The target is the ribonuclease P protein component from Desulfobulbaceae.

Target sequence: MQRSGQRNSKRLRKTGEFNRVYRNGARLYGKGFTLVYLRDEQSDNRVSESRLGISVPRKVGNAVQRNRIKRIIREAFRLHREVFPQYSDIVFAVRPGFPLTGMQAVRDAVAVLITRGMK

Starting nanobody, numbered sequentially along the chain: QVQLVESGGGLVQAGGTLKLSCAASGSISSFYVMAWYRQAPGKQRELVASITISGTTDYADSVKGRFTISKDNAENTLYLRMNSLKPEDTAVYYCKALKALNPKLHDYWGQGTQVTVSS

The predicted pose of the binder on its target:
Amino acid sequence: MQRSGQRNSKRLRKTGEFNRVYRNGARLYGKGFTLVYLRDEQSDNRVSESRLGISVPRKVGNAVQRNRIKRIIREAFRLHREVFPQYSDIVFAVRPGFPLTGMQAVRDAVAVLITRGMK
Amino acid sequence: QVQLVESGGGLVQAGGTLKLSCAASGSISSFYVMAWYRQAPGKQRELVASITISGTTDYADSVKGRFTISKDNAENTLYLRMNSLKPEDTAVYYCKALKALNPKLHDYWGQGTQVTVSS
Repeated sequence: MQRSGQRNSKRLRKTGEFNRVYRNGARLYGKGFTLVYLRDEQSDNRVSESRLGISVPRKVGNAVQRNRIKRIIREAFRLHREVFPQYSDIVFAVRPGFPLTGMQAVRDAVAVLITRGMK
Repeated sequence: QVQLVESGGGLVQAGGTLKLSCAASGSISSFYVMAWYRQAPGKQRELVASITISGTTDYADSVKGRFTISKDNAENTLYLRMNSLKPEDTAVYYCKALKALNPKLHDYWGQGTQVTVSS
């Protein structure tokens, strides 16, 4: 089945984790992607860091294109986590026609969505 | 920590032009987003325009094509040029900045500048 024993506190990996976010999360709609996030309401004495899952369906492009999209999104999250929803499990759901070609473009697009959607 | 001061508001006839300024007390070159909001009496505050750290702009549909947001990193100033003003643009205009203070974004707001458009 899989190496589900690895705990990467920054990534969503399991299908159930993605489905929980899709089922219960709030949505912010960008050009060529949707950001779905579910805030962790039960933080104890520790700051809960956000985790990121990325969905790039095969209809978006070939394997090389899809892997490049995943890489620039991960890089944006790694370098600029503060612009993403805080204390949340996040799914970055890419659609065909995704227009963003670099980490900085992803960072900026997320920042705009947060500015518009979270007031 | 960061202070924002708006200026340039006033009374103008419909069809006229105004340029608003928002002077920051510190460097704006690292702000993820700066934005203009407005609030008319009895209405909720609404986003008018935003500009990202890379210079990508976004506009509310009601002002698209008439307003231009820009910034000058050397002068630490955000601008809003408003052309073809209408009575429905009458509002207090506020400057907002989103800056990272490890690990969170902090919102900074100005006090506002009144824009009144007479018919």

All structures and binding outcomes here are computed predictions, not measurements.

## Mutant 1: Leu98Phe/Asp107Ala

Both swaps lie in the binder's CDR3, where Leu98 only grazes target Thr115 and Asp107 has no steady partner. With Leu98Phe/Asp107Ala, predicted binding improves, and this mutant becomes the baseline.

Phe98 packs against target Met118, while Ala107 has no lasting contact. The binder shifts, and its Tyr32 loses a hydrogen bond to target Glu82. An aromatic ring against methionine is a plausible source of the gain, although the two swaps cannot be separated.

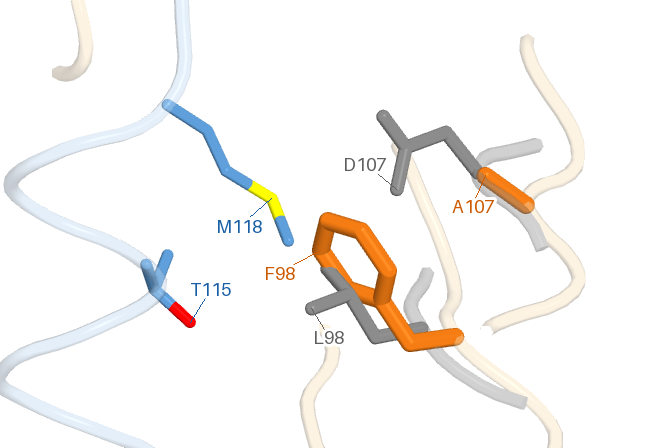
Leu98Phe/Asp107Ala near target Thr115 and Met118, with old side chains in gray, new ones in orange and target residues in blue. These views use one predicted model apiece and draw its polar contacts as dashes; the text follows the consensus of the predictions, so the two can differ.

## Mutant 2: Ser54Thr/Asp58Glu

In CDR2, Ser54 hydrogen-bonds to target Arg107 and Asp108, while Asp58 rests on target Val112 and forms a salt bridge with Arg116. Note that Ser54Thr/Asp58Glu is expected to weaken the complex greatly. The baseline stays.

The mutant cannot be placed reliably on the target, so there are no new contacts to read. Both swaps look conservative, but threonine's extra methyl may crowd a closely fitted site, and glutamate's extra length could also contribute.

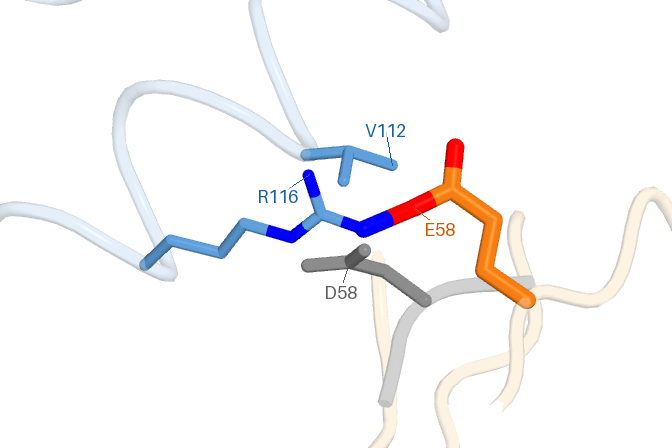
Asp58Glu beside target Val112 and Arg116.

## Mutant 3: Thr52Ser/Phe98Tyr

Thr52 in CDR2 packs against and hydrogen-bonds to target Asp108, and Phe98 in CDR3 lies on target Met118. The predicted outcome of Thr52Ser/Phe98Tyr is no real change in binding, so neither swap is kept.

Ser52 preserves both interactions with Asp108, and Tyr98 touches target Thr115 as well as Met118. The hydroxyl at 52 and the ring at 98 both survive, which suggests that these are the working parts.

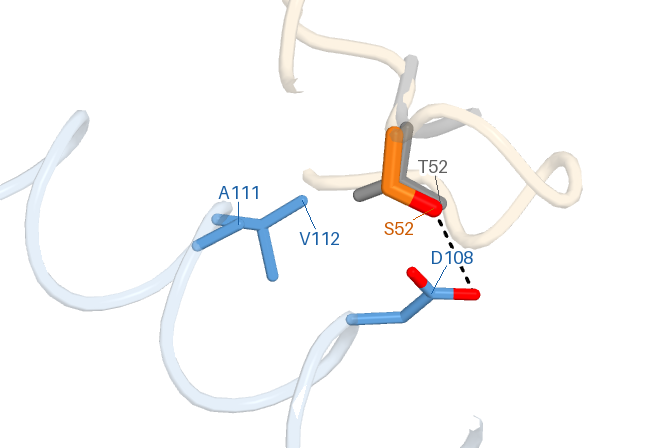
Thr52Ser with target Asp108, Ala111 and Val112.

## Mutant 4: Ile53Leu/Asp58Leu

In CDR2, Ile53 brushes target Arg107 and Asp108, and Asp58 meets target Val112 and pairs with Arg116. Here Ile53Leu/Asp58Leu is being evaluated, and the result is modelled as a tighter binder than the baseline. Both swaps carry forward.

Leu53 packs against Arg107, whereas Leu58 only skims Val112. In a shifted pose, the binder gains hydrogen bonds from its Ser54 backbone to target Asp108 and from Lys96 to the backbone of target Met118. Binder Phe98 takes over from Val33 and Leu47 on target Thr115. The salt bridge appears dispensable, perhaps because the new seating more than repays its loss.

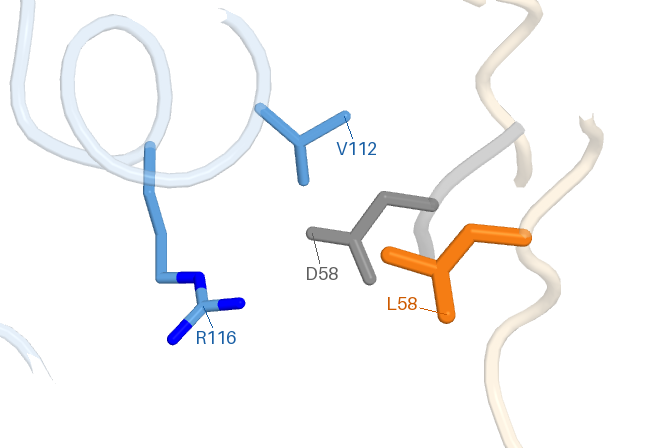
Asp58Leu next to target Val112 and Arg116.

## Mutant 5: Ala100Tyr

Ala100 in CDR3 sits against target Glu82. When you put Ala100Tyr into the binder, predicted affinity falls sharply, and alanine is retained.

Tyr100 still packs against Glu82, as binder Tyr32 now does too, but binder Pro103 and Lys104 lose their contacts with target Gln86. A large ring probably cannot fit here without disturbing the rest of the loop.

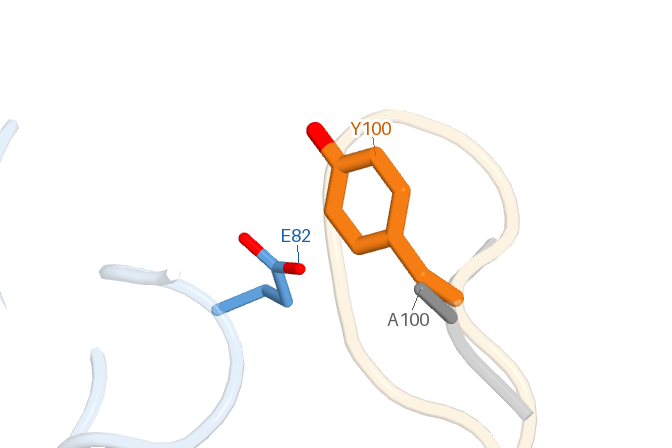
Ala100Tyr against target Glu82.

## Mutant 6: Pro103Arg

Pro103 in CDR3 hydrogen-bonds through its backbone to target Gln86. Under Pro103Arg, the interface is predicted to become stronger, giving a new baseline.

Arg103 forms a salt bridge with target Glu49, though it also approaches the like charge of target Arg81. Binder Tyr32 and Val33 gain packing on target Glu82 and Thr115 respectively, while binder Lys104 leaves Gln86 and Leu105 leaves Glu82. The benefit may come from positive charge near acidic residues or from releasing proline's backbone constraint, and need not rest on this one salt bridge.

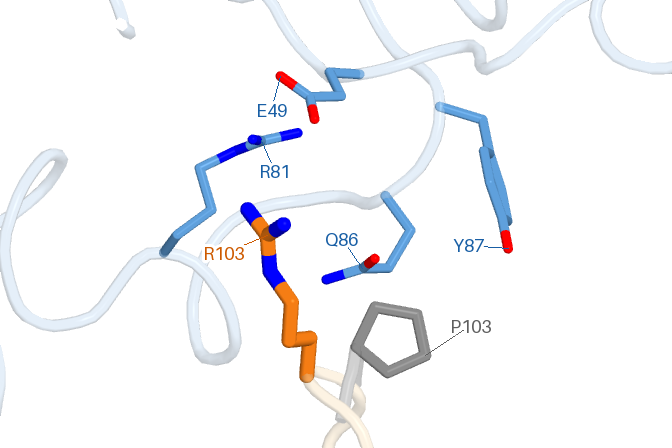
Pro103Arg among target Glu49, Arg81, Gln86 and Tyr87.

## Mutant 7: Leu53Met

Leu53 in CDR2 lies against target Arg107. With Leu53Met, computed binding holds steady, and the baseline keeps leucine.

Met53 makes the same contact. Arginine has a hydrocarbon stem beneath its charged tip, and several side chains of similar reach can probably cover it equally well.

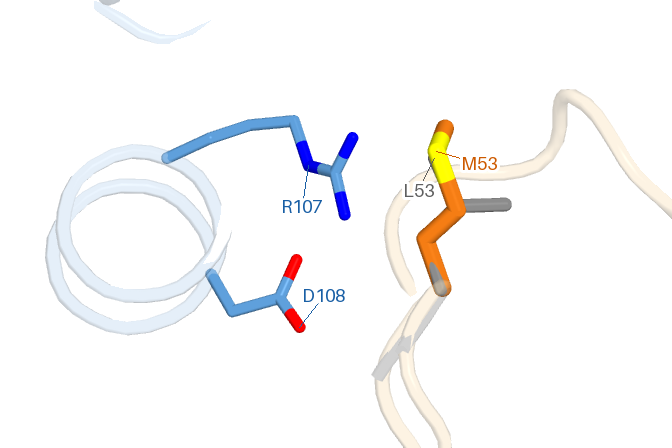
Leu53Met beside target Arg107 and Asp108.

## Mutant 8: Tyr32Trp/Thr56Gly

Tyr32 in CDR1 hydrogen-bonds to target His80 and Glu82 and packs against both, along with Val83 and Arg107. Thr56 in CDR2 just reaches target Asp108. Note that Tyr32Trp/Thr56Gly is expected to weaken the complex severely, so the pair is dropped.

Trp32 keeps the packing and the bond to Glu82, but not the bond to His80. Binder Leu53 also comes off Arg107, and Ser54 loses its backbone bond to Asp108. The missing tyrosine hydroxyl, a CDR2 loosened by glycine, or both could be responsible.

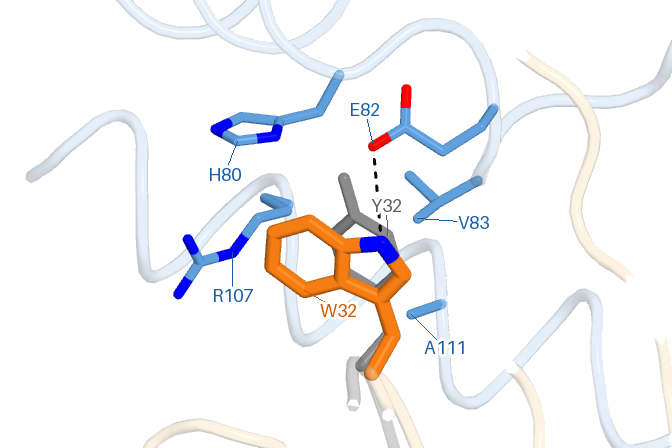
Tyr32Trp with target His80, Glu82, Val83 and Arg107.

## Mutant 9: Leu58Phe/Leu105Gly

Leu58 in CDR2 lightly touches target Val112 and Arg116, and Leu105 in CDR3 packs against target Val83 and Met118. Evaluating Leu58Phe/Leu105Gly gives a binder predicted to be far looser than the baseline, which stands.

Phe58 settles onto Val112 and Arg116, but Gly105 makes no steady contact. The pose changes: binder Leu101 engages target Glu82, Val83 and Ala111, and binder Lys96 loses its bond to Met118. The added contacts probably cannot make up for removing a leucine from a hydrophobic patch, though Phe58 may share the blame.

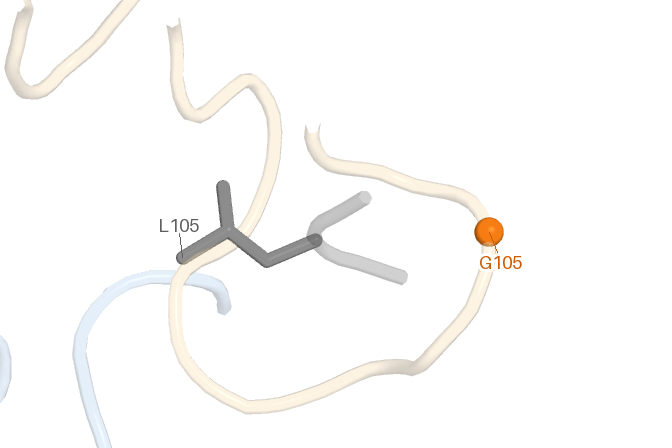
Leu105Gly, with the old binder laid onto the new pose and no target residue near enough to draw.

## Mutant 10: Leu53Arg/Arg103Lys

Binder Leu53 rests on target Arg107, while binder Arg103 pairs with target Glu49 close to Arg81. The computed outcome of Leu53Arg/Arg103Lys is essentially unchanged binding, and the baseline remains.

Arg53 still packs against Arg107 despite their like charges. Lys103 lacks the salt bridge and only grazes target Glu82 and Gln86. Unless the swaps offset each other, position 53 seems tolerant of long side chains, and the bridge to Glu49 seems optional.

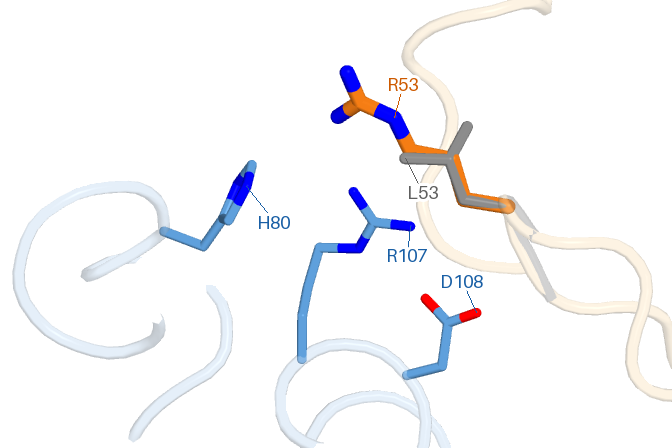
Leu53Arg near target His80, Arg107 and Asp108.

## Mutant 11: Ser54Asp/Leu105Ile

Binder Ser54 hydrogen-bonds to target Arg107 and Asp108, and binder Leu105 covers target Val83 and Met118. When you put Ser54Asp/Leu105Ile into the binder, predicted affinity drops steeply. Neither swap is kept.

No dependable model of the complex emerges, so any explanation rests on chemistry alone. Aspartate would bring a negative charge beside Asp108, and isoleucine branches closer to the backbone than leucine does, which may spoil the fit.

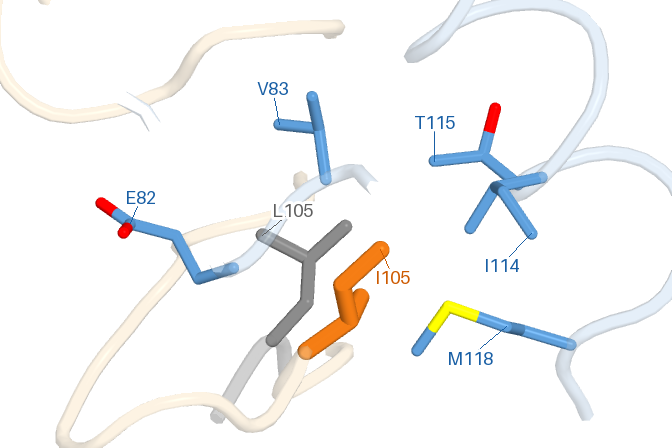
Leu105Ile laid onto the baseline pose, with target Glu82, Val83, Ile114, Thr115 and Met118.

## Mutant 12: Leu53Arg/Leu105Val

Two binder leucines change: Leu53, on target Arg107, and Leu105, on target Val83 and Met118. Under Leu53Arg/Leu105Val, the interface is expected to become much weaker, and the baseline is unchanged.

The binder's placement is again uncertain. Because Arg53 is tolerated in mutant 10, suspicion falls on Val105, which may be too short to span the patch that leucine covers.

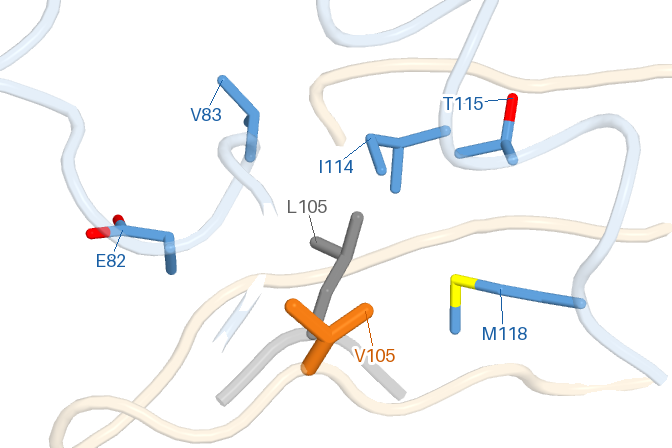
Leu105Val laid onto the baseline pose, near target Val83, Ile114 and Met118.

## Mutant 13: Leu105Pro/Ala107Gly

In CDR3, Leu105 contacts target Val83 and Met118, and Ala107 skims target Met118 and Lys119. With Leu105Pro/Ala107Gly, modelled binding weakens, so both swaps are set aside.

Pro105 packs against target Glu82 and Gln86 instead, and the pose moves. Binder Tyr32 leaves target His80 and bonds to the backbone of Glu82 in place of its side chain, while framework Tyr37 and Leu47 pick up target Thr115. This arrangement seems a poor exchange for the hydrophobic contacts of leucine.

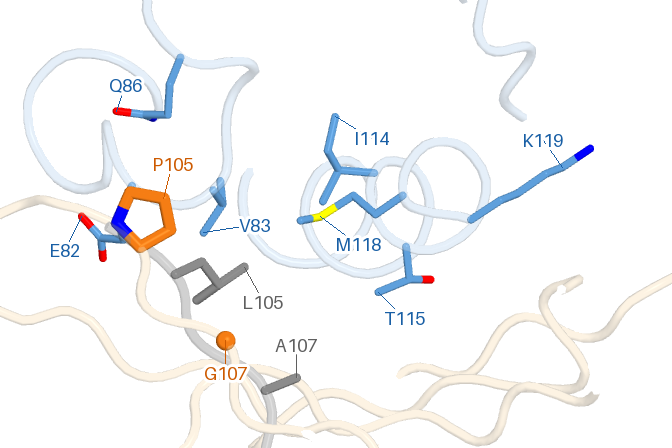
Leu105Pro/Ala107Gly with target Glu82, Val83, Gln86, Met118 and Lys119.

## Mutant 14: Tyr32Arg/Arg103His

Binder Tyr32 nestles among target His80, Glu82, Val83 and Arg107, and binder Arg103 pairs with target Glu49. Note that Tyr32Arg/Arg103His is expected to weaken the complex. The baseline holds.

Arg32 forms a salt bridge with Glu82 and touches Val83, but gives up His80 and Arg107. His103 trades Glu49 for hydrogen bonds to target Arg81 and, through its backbone, Gln86. A charge pair probably does not replace the broad fit of tyrosine, although the swap at 103 may also cost something.

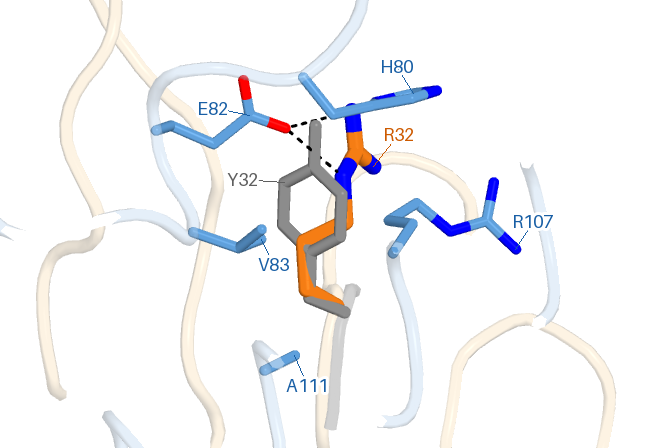
Tyr32Arg among target His80, Glu82, Val83 and Arg107.

## Mutant 15: Ala100Leu

This swap returns to Ala100, the small CDR3 residue against target Glu82. The predicted outcome of Ala100Leu is a large loss of binding, and alanine stays.

Leu100 still packs against Glu82, so the contacts do not explain the loss. Since tyrosine and leucine each fare badly as single swaps, limited room is a reasonable inference.

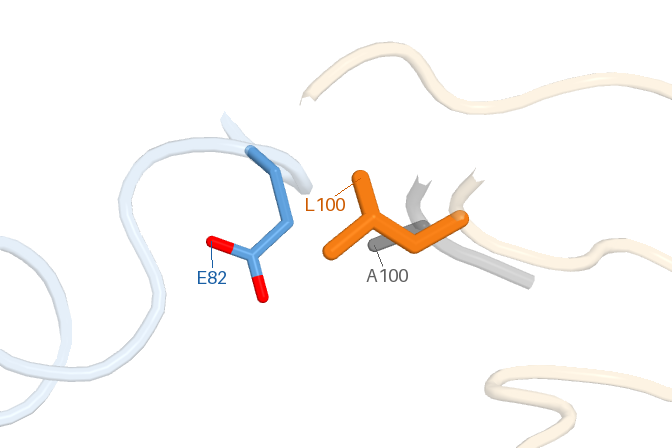
Ala100Leu beside target Glu82.

## Mutant 16: Leu53Asp/Ser54Gln

In CDR2, Leu53 leans on target Arg107, and Ser54 hydrogen-bonds to both Arg107 and Asp108. When Leu53Asp/Ser54Gln is evaluated, the result is modelled as a much looser binder than the baseline and is discarded.

Asp53 gains a salt bridge to Arg107 but sits near the like charge of Asp108. Gln54 packs against Asp108 without serine's hydrogen bonds. Farther away, the framework gains contacts with target Thr115, while binder Lys96 and Leu105 lose target Met118. Repulsion and the missing hydrogen bonds plausibly outweigh the new charge pair.

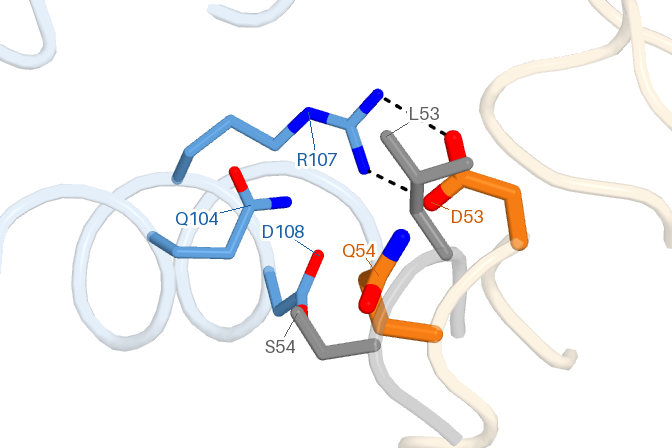
Leu53Asp/Ser54Gln with target Gln104, Arg107 and Asp108.

## Mutant 17: Leu53Pro/Leu105Ile

Leu53 in CDR2 contacts target Arg107, and Leu105 in CDR3 contacts target Val83 and Met118. When you put Leu53Pro/Leu105Ile into the binder, computed affinity falls a long way. The pair is not adopted.

Both new residues keep those partners, with Pro53 adding target Asp108 and Ile105 adding target Glu82, while binder Val33 loses target Thr115. These modest changes hardly account for the drop. Proline may strain CDR2, or isoleucine may fit less well than its contacts suggest.

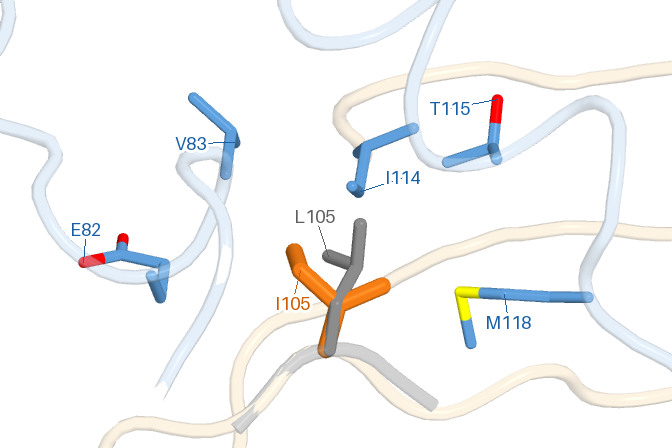
Leu105Ile near target Glu82, Val83, Thr115 and Met118.

## The final design and what the target wants

The best design is mutant 6, which carries Ile53Leu/Asp58Leu/Leu98Phe/Pro103Arg/Asp107Ala. Its interface is modelled with confidence, and it is predicted to bind far better than the starting nanobody.

Final sequence: QVQLVESGGGLVQAGGTLKLSCAASGSISSFYVMAWYRQAPGKQRELVASITLSGTTLYADSVKGRFTISKDNAENTLYLRMNSLKPEDTAVYYCKAFKALNRKLHAYWGQGTQVTVSS

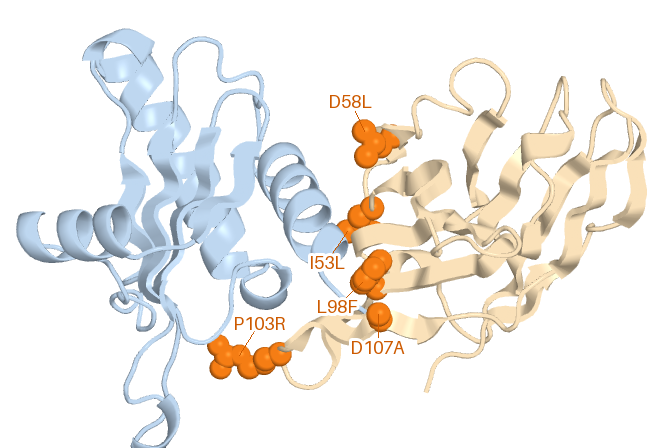
The whole final complex, with the target in pale blue, the binder in pale orange and the side chains that differ from the start as orange spheres.

The predictions favor a binder that engages three neighboring patches. Around target His80 and Glu82, they favor tyrosine at binder position 32, supplying both a ring and hydrogen bonds, and a small alanine at 100. At target Arg107 and Asp108, they favor small hydroxyl residues in CDR2, threonine or serine at 52 and serine at 54, with leucine or another long side chain at 53. Over target Val83, Thr115 and Met118, they favor an aromatic ring at binder position 98 and leucine at 105, supported by Val33 and a hydrogen bond from Lys96. Arginine, and apparently lysine, suits binder position 103, and position 58 needs no acid.

The clearest thing to avoid is bulk at 100. Every mutant that replaces binder Tyr32, Ser54 or Leu105 is also predicted to bind worse, though each carries a second swap. Overall, the predictions favor preserving close fit and hydrogen bonds at these positions over trading them for a new salt bridge.